Biochemist: The target is the copper chaperone PCu(A)C from an Acetobacteraceae bacterium: MRWAAAGFLAASVAAVPAAAEGAIDVSRAWTPAVGQARVDAPIYMTVTNHGDAPDSLVRVRCPADLADATEKHATDRGEGGTAMREVKSLAVPAGGTVTLAPDGSHLMLLNVREPLREGQTFRCSLVFQKAGTIPVEVRVAPGGAKEAP

The starting antibody Fv is: VH: EVQLQESGPSLVKPSQTLSLTCSVTGDSVTRGEKSWIRKFPGNKLEYMGYIDHHGDTYYHPSLKSRISITRDTSKNQYYLQLNSVTTEDTATYYCASGRFLVWGAGTTVTVSS VL: DIVLTQSPATLSVTPGDSVSLSCRASQSIFDFLHWYQQKSHESPRLLIKYAGTLVSGIPSRFSGSGSGTDFTLSINSVETEDFGMYFCQQVLPEFATFGGGTKLEIK

A model of the two together, with the target as the first chain:
């Protein structure tokens, strides 16, 4: 059933560009549950660029009643361990797929206002330099999850 | 509880610069998006632009040549400047936080000779 | 910019009537549409977010529906405190836009 597969409709909408320039598809967006307010929470997803030109994610907006802001973070690894740093954009190569995952680059909800409970969903919008704004539904996974629910 | 309050002149002459202040209480001015919106006579609303948590500004293209949004973290305030006003800029001006989650009470500005 | 067209411009009703207000977008905004109430001399009050989600503290007689380009705010059994202006707002692209409003007034 098309409507019973709400995830299909969301994915279809995200994957149906109006023109070749809107070739960005975002899927499997999720965040692990967090048990308390006023903490930061990561968001993970898979971004696929079906186009023949590179693109970049330049801004992210999630609901303001959910968190104060959303940032893009890269994860650096070295002898001293793992460090996150904010970045101005996340590149998505032509024809490529970028996975935002717990061990890599990700988005960060800053200062969530309420606990994020398993099974909850919320909408963010991702602004790409070329593809424009793409809506994304984010699902809250079990606490400690390492993969999409 | 986050509260916003607009302040500034109620009357500005054409060709001058309109300057407004939004005072923020209950949160830092650097958290979330801080916006300016105006409501014209006839109840039409226009989103003017915003300043994000990093201090980067984003302006509606129709105003881009005339608008400036800034902030002062020590006063917990952010500001609107609109240059070269005309009578068509007469409106009630609102500041808003959290991408319109919280609105100020609004301040009416008349542009007239 | 995405244009939002609200209709009717004015809706005159008697308390107890049920009403529907329309907002139509010039292109698809999915469900990225909010509804506001604004009474005279007050700040806008958010009623419905993302087309259909009722904001906490808003009476359950308010509901929203629609997606894509066609959206409806419904008020079941209008009460005297419901009279005022109603605006839709799209929040998908970087620069939100607003509808022209519907005035809900007593008949």
């Amino acid at each position: 059933m098309r409507w019973a597969a709400a995830g299909f409709l969301a994915a279809s909408v995200a994957a149906v560009p109006a023109a070749a320039e809107g070739a960005i598809d975002v899927s499997r967006a999720w965040t692990p549950a967090v048990g308390q307010a006023r903490v930061d929470a990561p968001i993970y997803m898979t971004v696929t660029n079906h186009g023949d030109a590179p693109d970049s994610l330049v801004r992210v907006r999630c609901p303001a009643d959910l968190a104060d802001a959303t940032e893009k973070h890269a994860t650096d690894r070295g002898e001293g361990g793992t460090a996150m740093r904010e970045v101005k954009s996340l590149a998505v190569p032509a024809g490529g797929t970028v996975t935002l995952a717990p061990d890599g680059s990700h988005l960060m909800l800053l200062n969530v206002r309420e606990p994020l409970r398993e099974g909850q969903t919320f909408r963010c919008s991702l602004v790409f330099q070329k593809a424009g704004t793409i809506p994304v539904e984010v699902r809250v996974a079990p606490g400690g999850a390492k993969e999409a629910p | 509880e986050v509260q916003l309050q607009e302040s500034g002149p109620s009357l500005v002459k054409p060709s001058q610069t309109l300057s407004l202040t939004c005072s923020v209480t209950g949160d830092s001015v650097t958290r979330g998006e801080k916006s300016w919106i105006r409501k014209f006579p006839g109840n039409k609303l226009e989103y003017m632009g915003y300043i994000d948590h990093h201090g980067d500004t984003y302006y509606h293209p129709s105003l881009k040549s005339r608008i400036s949004i800034t902030r002062d973290t020590s006063k917990n305030q952010y500001y609107l400047q609109l240059n070269s006003v005309t009578t068509e800029d007469t409106a009630t001006y609102y500041c808003a936080s959290g991408r319109f989650l919280v609105w100020g009470a609004g301040t009416t500005v008349t542009v007239s000779s | 910019d995405i244009v939002l067209t609200q209709s009717p411009a004015t809706l005159s009703v008697t308390p107890g009537d049920s009403v529907s207000l329309s907002c139509r977008a010039s292109q698809s905004i999915f469900d990225f549409l909010h509804w506001y109430q604004q009474k005279s001399h007050e700040s806008p009050r958010l009623l419905i977010k993302y087309a259909g989600t009722l904001v906490s503290g808003i009476p359950s007689r308010f509901s929203g529906s629609g997606s894509g380009t066609d959206f409806t705010l419904s008020i079941n059994s209008v009460e005297t405190e419901d009279f005022g202006m109603y605006f839709c707002q799209q929040v998908l692209p970087e620069f939100a836009t607003f509808g022209g409003g519907t005035k809900l007034e007593i008949k």

How does it sit?

Structural biologist: All structures and outcomes here are computed, not measured. Numbering runs sequentially along each chain; antibody residues are marked heavy or light, and the rest are the target's.

The Fv covers a charged patch of strands and loops. Heavy R31 pairs with D68, heavy E33 with R61, and heavy H53 and H54 hydrogen-bond to E71 and E86. Light D31 pairs with R123, light K49 with D65, and light E94 with R59 and R61. Light F30, F32 and L92 gather around P135.

Biochemist: Are heavy R31->K, H54->R and R99->G together predicted to strengthen or weaken binding?

Structural biologist: Predicted to strengthen it, so this becomes the baseline. In CDR-H2, heavy R54 trades histidine's hydrogen bond to E86 for a salt bridge, though it leaves E71 and approaches the positive K88. In CDR-H3, heavy G99 removes a positive charge beside R61, plausibly relieving repulsion. Heavy K31 still touches D68, without the salt bridge in this model, and heavy Y50 loses its hydrogen bond to R61. No single replacement can be credited.

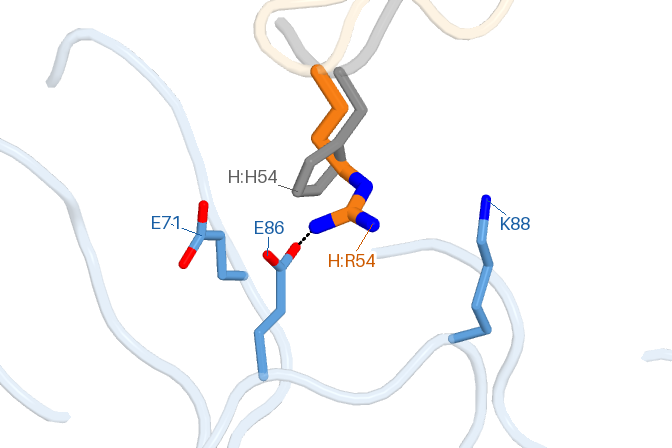
Heavy H54->R with E71, E86 and K88, showing the old side chain in gray, the new in orange and target residues in blue. Here and below, any dashes link polar atoms that lie close in one sampled model; some don't hold up in repeat predictions, and the text doesn't count them.

Biochemist: So if I introduce heavy G32->S, Y50->M and Y58->T, does binding go down?

Structural biologist: Yes, it is predicted to drop. In CDR-H1, heavy S32 gains a hydrogen bond to R113 but loses glycine's backbone bond to D68; perhaps that pairing needs glycine's flexibility. In CDR-H2, heavy T58 only grazes R59, where tyrosine lay against it, and heavy M50 loses an already faint contact.

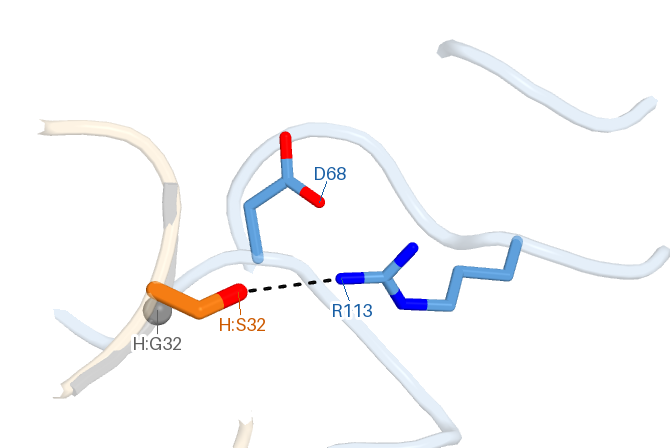
Heavy G32->S with D68 and R113.

Biochemist: Assess whether light F30->V, L92->Y and P93->G damage binding.

Structural biologist: They do; predicted binding suffers. The contacts hardly explain it: light V30 still meets P135, and both CDR-L3 positions remain marginal. Glycine in place of proline might loosen that loop.

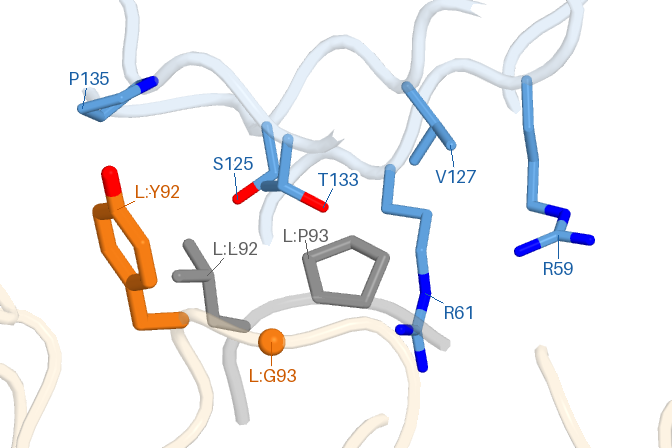
Light L92->Y and P93->G with R59, R61, T133 and P135.

Biochemist: In what direction, if any, would heavy L101->F with light F30->L and F32->Y move binding?

Structural biologist: None; the prediction stays about level. Heavy F101 in CDR-H3 keeps D65 but leaves A64. In CDR-L1, light L30 still covers P135, and light Y32 retains R123 and P135, so the added hydroxyl seems tolerated.

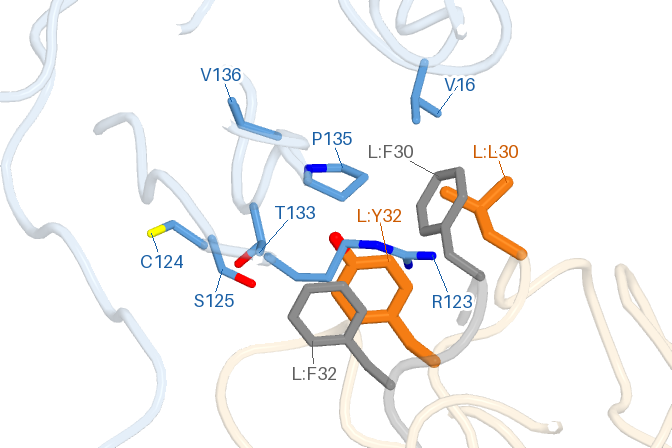
Light F32->Y and F30->L with R123, S125 and P135.

Biochemist: If the light A96->W variant were made, would it lose grip?

Structural biologist: No, its predicted grip is about the same. Alanine made no stable contact from CDR-L3, whereas tryptophan reaches R61. Aromatic rings suit arginine, but heavy L101 slips off A64, possibly offsetting that. The baseline is unchanged.

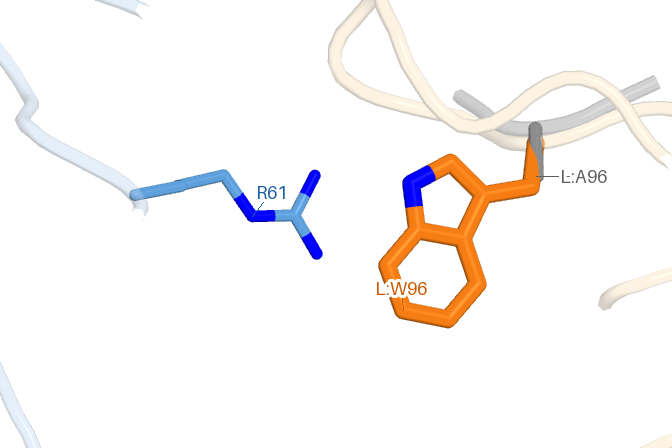
Light A96->W with R61.

Biochemist: Is light P93->F predicted to strengthen or weaken binding?

Structural biologist: Predicted to strengthen it, and it joins the baseline. Proline only brushed R61 and T133, while phenylalanine rests against T133. This lone CDR-L3 replacement earns the credit, probably by burying more of that strand's surface.

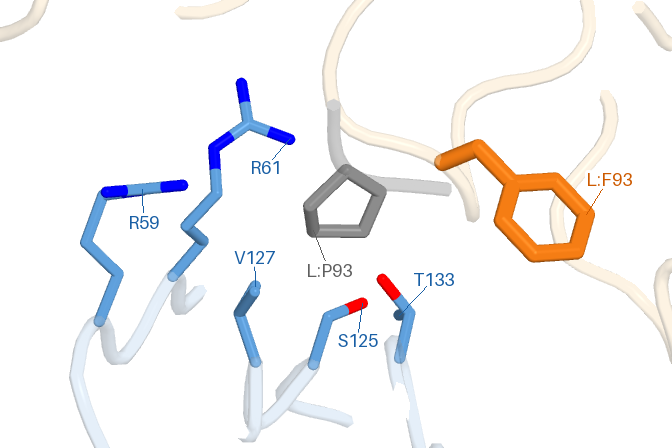
Light P93->F with R61, V127 and T133.

Biochemist: If I introduce heavy Y58->L with light F30->Y and F95->I, does binding go down?

Structural biologist: No, it holds roughly steady in the prediction, and the baseline stands. Heavy L58 lets go of R59, while light E94 picks up V127. Light Y30 covers P135 as phenylalanine did, and light position 95 in CDR-L3 has no lasting contact either way.

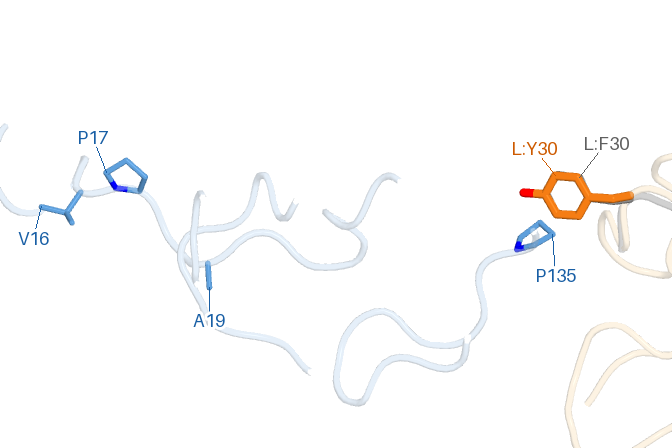
Light F30->Y with V16, P17, A19 and P135.

Biochemist: Assess whether heavy K31->W with light Y50->D and L92->Y damages binding.

Structural biologist: It does; predicted binding suffers severely. Heavy K31 bridges to D68 in the current baseline, which neutral tryptophan cannot do. In CDR-L2, light D50 abandons the tyrosine's contact with P63, and aspartate is a poor partner for a proline ring. Light Y92 adds a hydrogen bond to the T133 backbone, apparently too little to compensate.

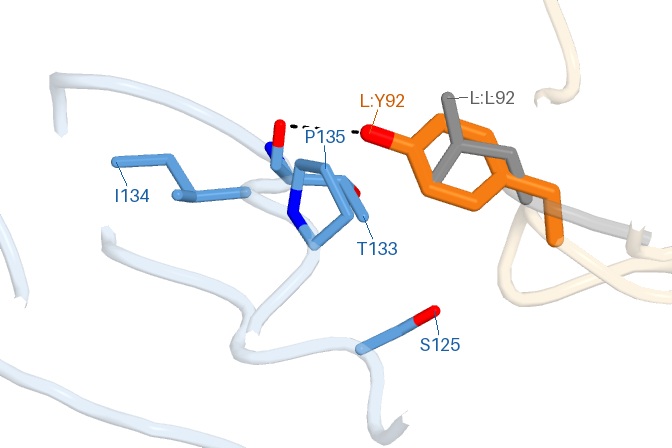
Light L92->Y with T133 and P135.

Biochemist: Which way, if any, would heavy G98->F with light D31->L and Y50->H move binding?

Structural biologist: Downward, by prediction. Light L31 in CDR-L1 still touches R123 but cannot form aspartate's salt bridge, a likely cost. Light H50 keeps P63. Heavy F98 reaches R113 from CDR-H3, where glycine just skimmed A64, but heavy L101 leaves A64 and heavy R54 sits less snugly on E86.

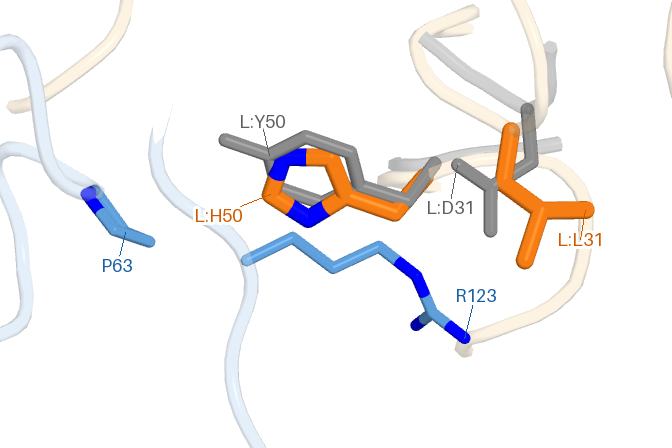
Light Y50->H and D31->L with P63 and R123.

Biochemist: Would a design with heavy Y50->F, R54->Q and L101->N lose grip?

Structural biologist: No, its modelled grip barely changes. Heavy Q54 replaces the E86 salt bridge with a hydrogen bond and removes the charge near K88, possibly an even trade. Heavy F50 gives up only faint contacts. Heavy N101 leaves A64 and D65, suggesting that leucine's packing is dispensable here, though light E94 also settles against R61.

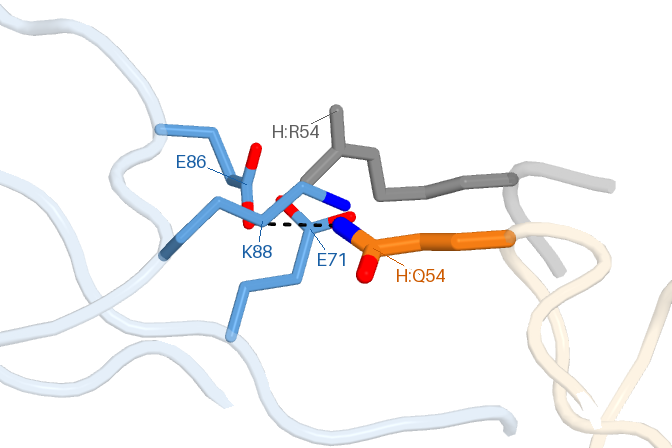
Heavy R54->Q with E71, E86 and K88.

Biochemist: Are heavy Y58->H and G98->V with light D31->E predicted to strengthen or weaken binding?

Structural biologist: Predicted to weaken it. Light E31 preserves the R123 salt bridge, and light F93 and E94 gain backbone hydrogen bonds to R61, so the cause is unclear. Heavy H58 loses R59, but so did leucine without an overall penalty. Heavy V98 takes over A64 from heavy L101, hinting at crowding in CDR-H3.

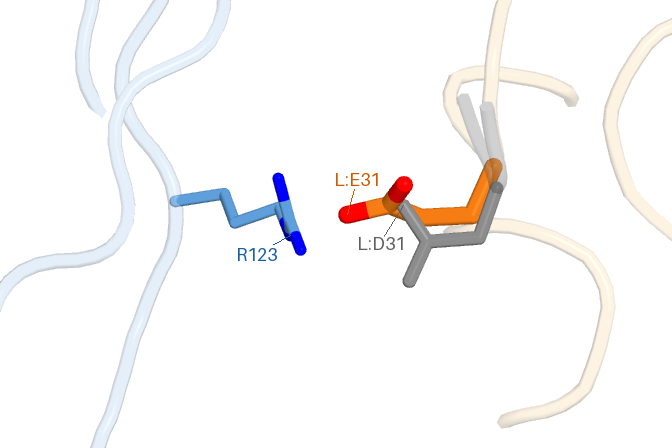
Light D31->E with R123.

Biochemist: So with heavy L101->I and light F32->L and Y50->W, does binding go down?

Structural biologist: Yes, the prediction falls. Heavy I101 and light W50 keep their predecessors' contacts. Light L32 retains R123 but loses C124 and P135, and light D31 no longer lies against R123. Since tyrosine was tolerated at light 32, a ring may be needed to span R123 and P135.

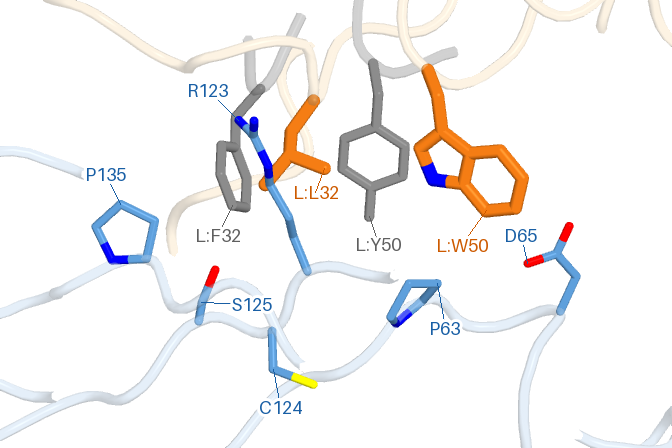
Light F32->L and Y50->W with P63, R123, C124 and P135.

Biochemist: Assess whether light F30->W, V91->S and L92->R damage binding.

Structural biologist: They do; computed binding worsens, although light W30 spreads beyond P135 to R123, V136 and E137. Light R92 loses T133 and adds positive charge near an arginine-rich face, while light S91 in CDR-L3 swaps a glancing contact with R61 for one with S125. Across the interface, heavy F100 takes over D65 as heavy L101 disengages. Touching more residues need not mean a better fit.

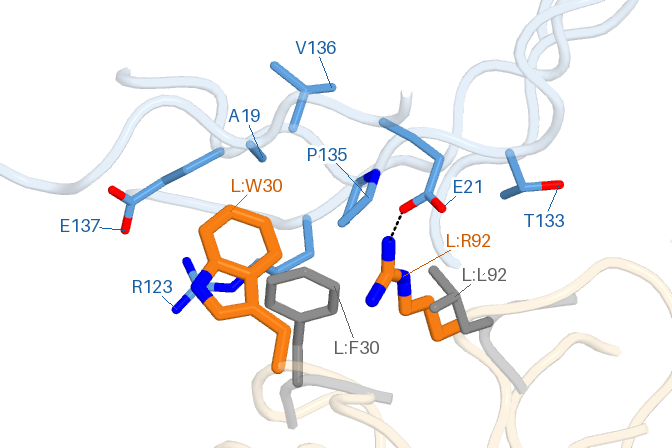
Light F30->W and L92->R with R123, T133, P135, V136 and E137.

Biochemist: In what direction, if any, would heavy Y58->L with light F30->H and V55->N move binding?

Structural biologist: Upward, in the prediction, making this the baseline. Heavy L58 only skims R59, light H30 keeps P135, and light position 55 in CDR-L2 makes no stable contact before or after. Light E94 gains V127, but that also happened in the earlier, level design with heavy Y58->L. The contacts don't explain the gain.

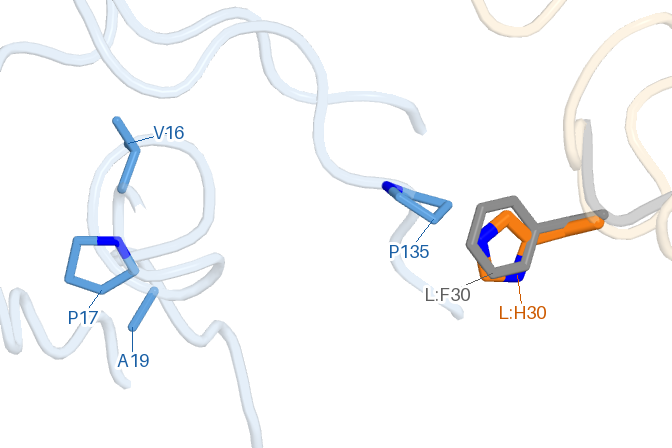
Light F30->H with V16, P17, A19 and P135.

Biochemist: Would heavy Y50->W, H53->I and L101->F cost the design its grip?

Structural biologist: Its grip is expected to loosen. Heavy I53 in CDR-H2 still meets A69, but its hydrocarbon side chain cannot hydrogen-bond to E71, the likeliest cost. Heavy W50 makes fuller contact with R59, and heavy F101 again leaves A64, as it did in a level design.

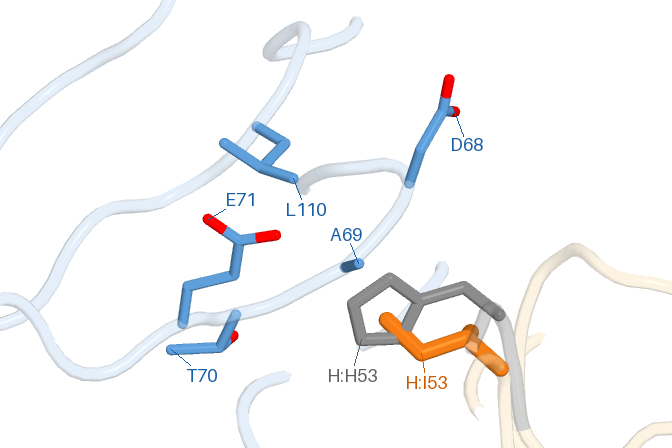
Heavy H53->I with A69 and E71.

Biochemist: Which design comes out best overall?

Structural biologist: The one carrying heavy R31->K, H54->R, Y58->L and R99->G with light F30->H, V55->N and P93->F. It is predicted to bind far better than the start, with a confidently modelled interface: VH: EVQLQESGPSLVKPSQTLSLTCSVTGDSVTKGEKSWIRKFPGNKLEYMGYIDHRGDTLYHPSLKSRISITRDTSKNQYYLQLNSVTTEDTATYYCASGGFLVWGAGTTVTVSS VL: DIVLTQSPATLSVTPGDSVSLSCRASQSIHDFLHWYQQKSHESPRLLIKYAGTLNSGIPSRFSGSGSGTDFTLSINSVETEDFGMYFCQQVLFEFATFGGGTKLEIK

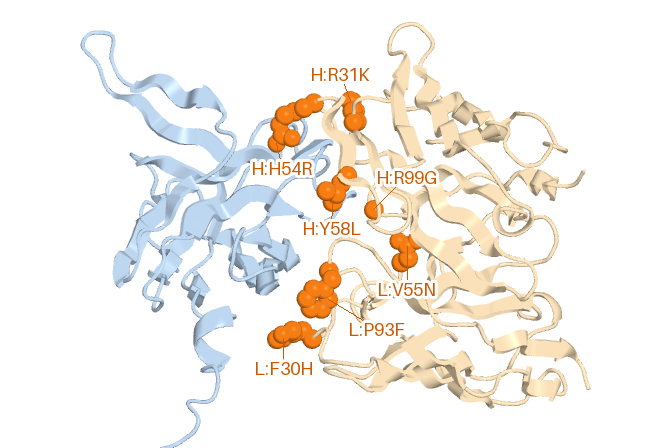
The final complex, with the target pale blue, the antibody pale orange and the changed side chains as orange spheres.

Biochemist: What does this target want from a binder?

Structural biologist: The predictions favor matched charges beside a nonpolar patch. Acidic heavy D27 and E33 and light D31 and E94 meet R113, R61, R123 and R59, respectively. Basic heavy K31 and light K49 meet D68 and D65. Heavy 53 and 54 suit hydrogen-bond donors for E71 and E86, and heavy G32 pairs its backbone with D68.

Rings at light 32, 50 and 93 cover P135, P63 and T133, supported by light L92. Light F93 is the only gain traced to a single replacement, while light 30 and heavy 101 appear more permissive.

The predictions lean against a positive charge beside R61 at heavy 99, side chains at heavy 32 or 98, tyrosine or arginine at light 92, and losing the ring at light 32 or 50. They also discourage hydrophobic replacements for the partners of D68, E71 and R123. These warnings all come from combined replacements, so each remains an inference.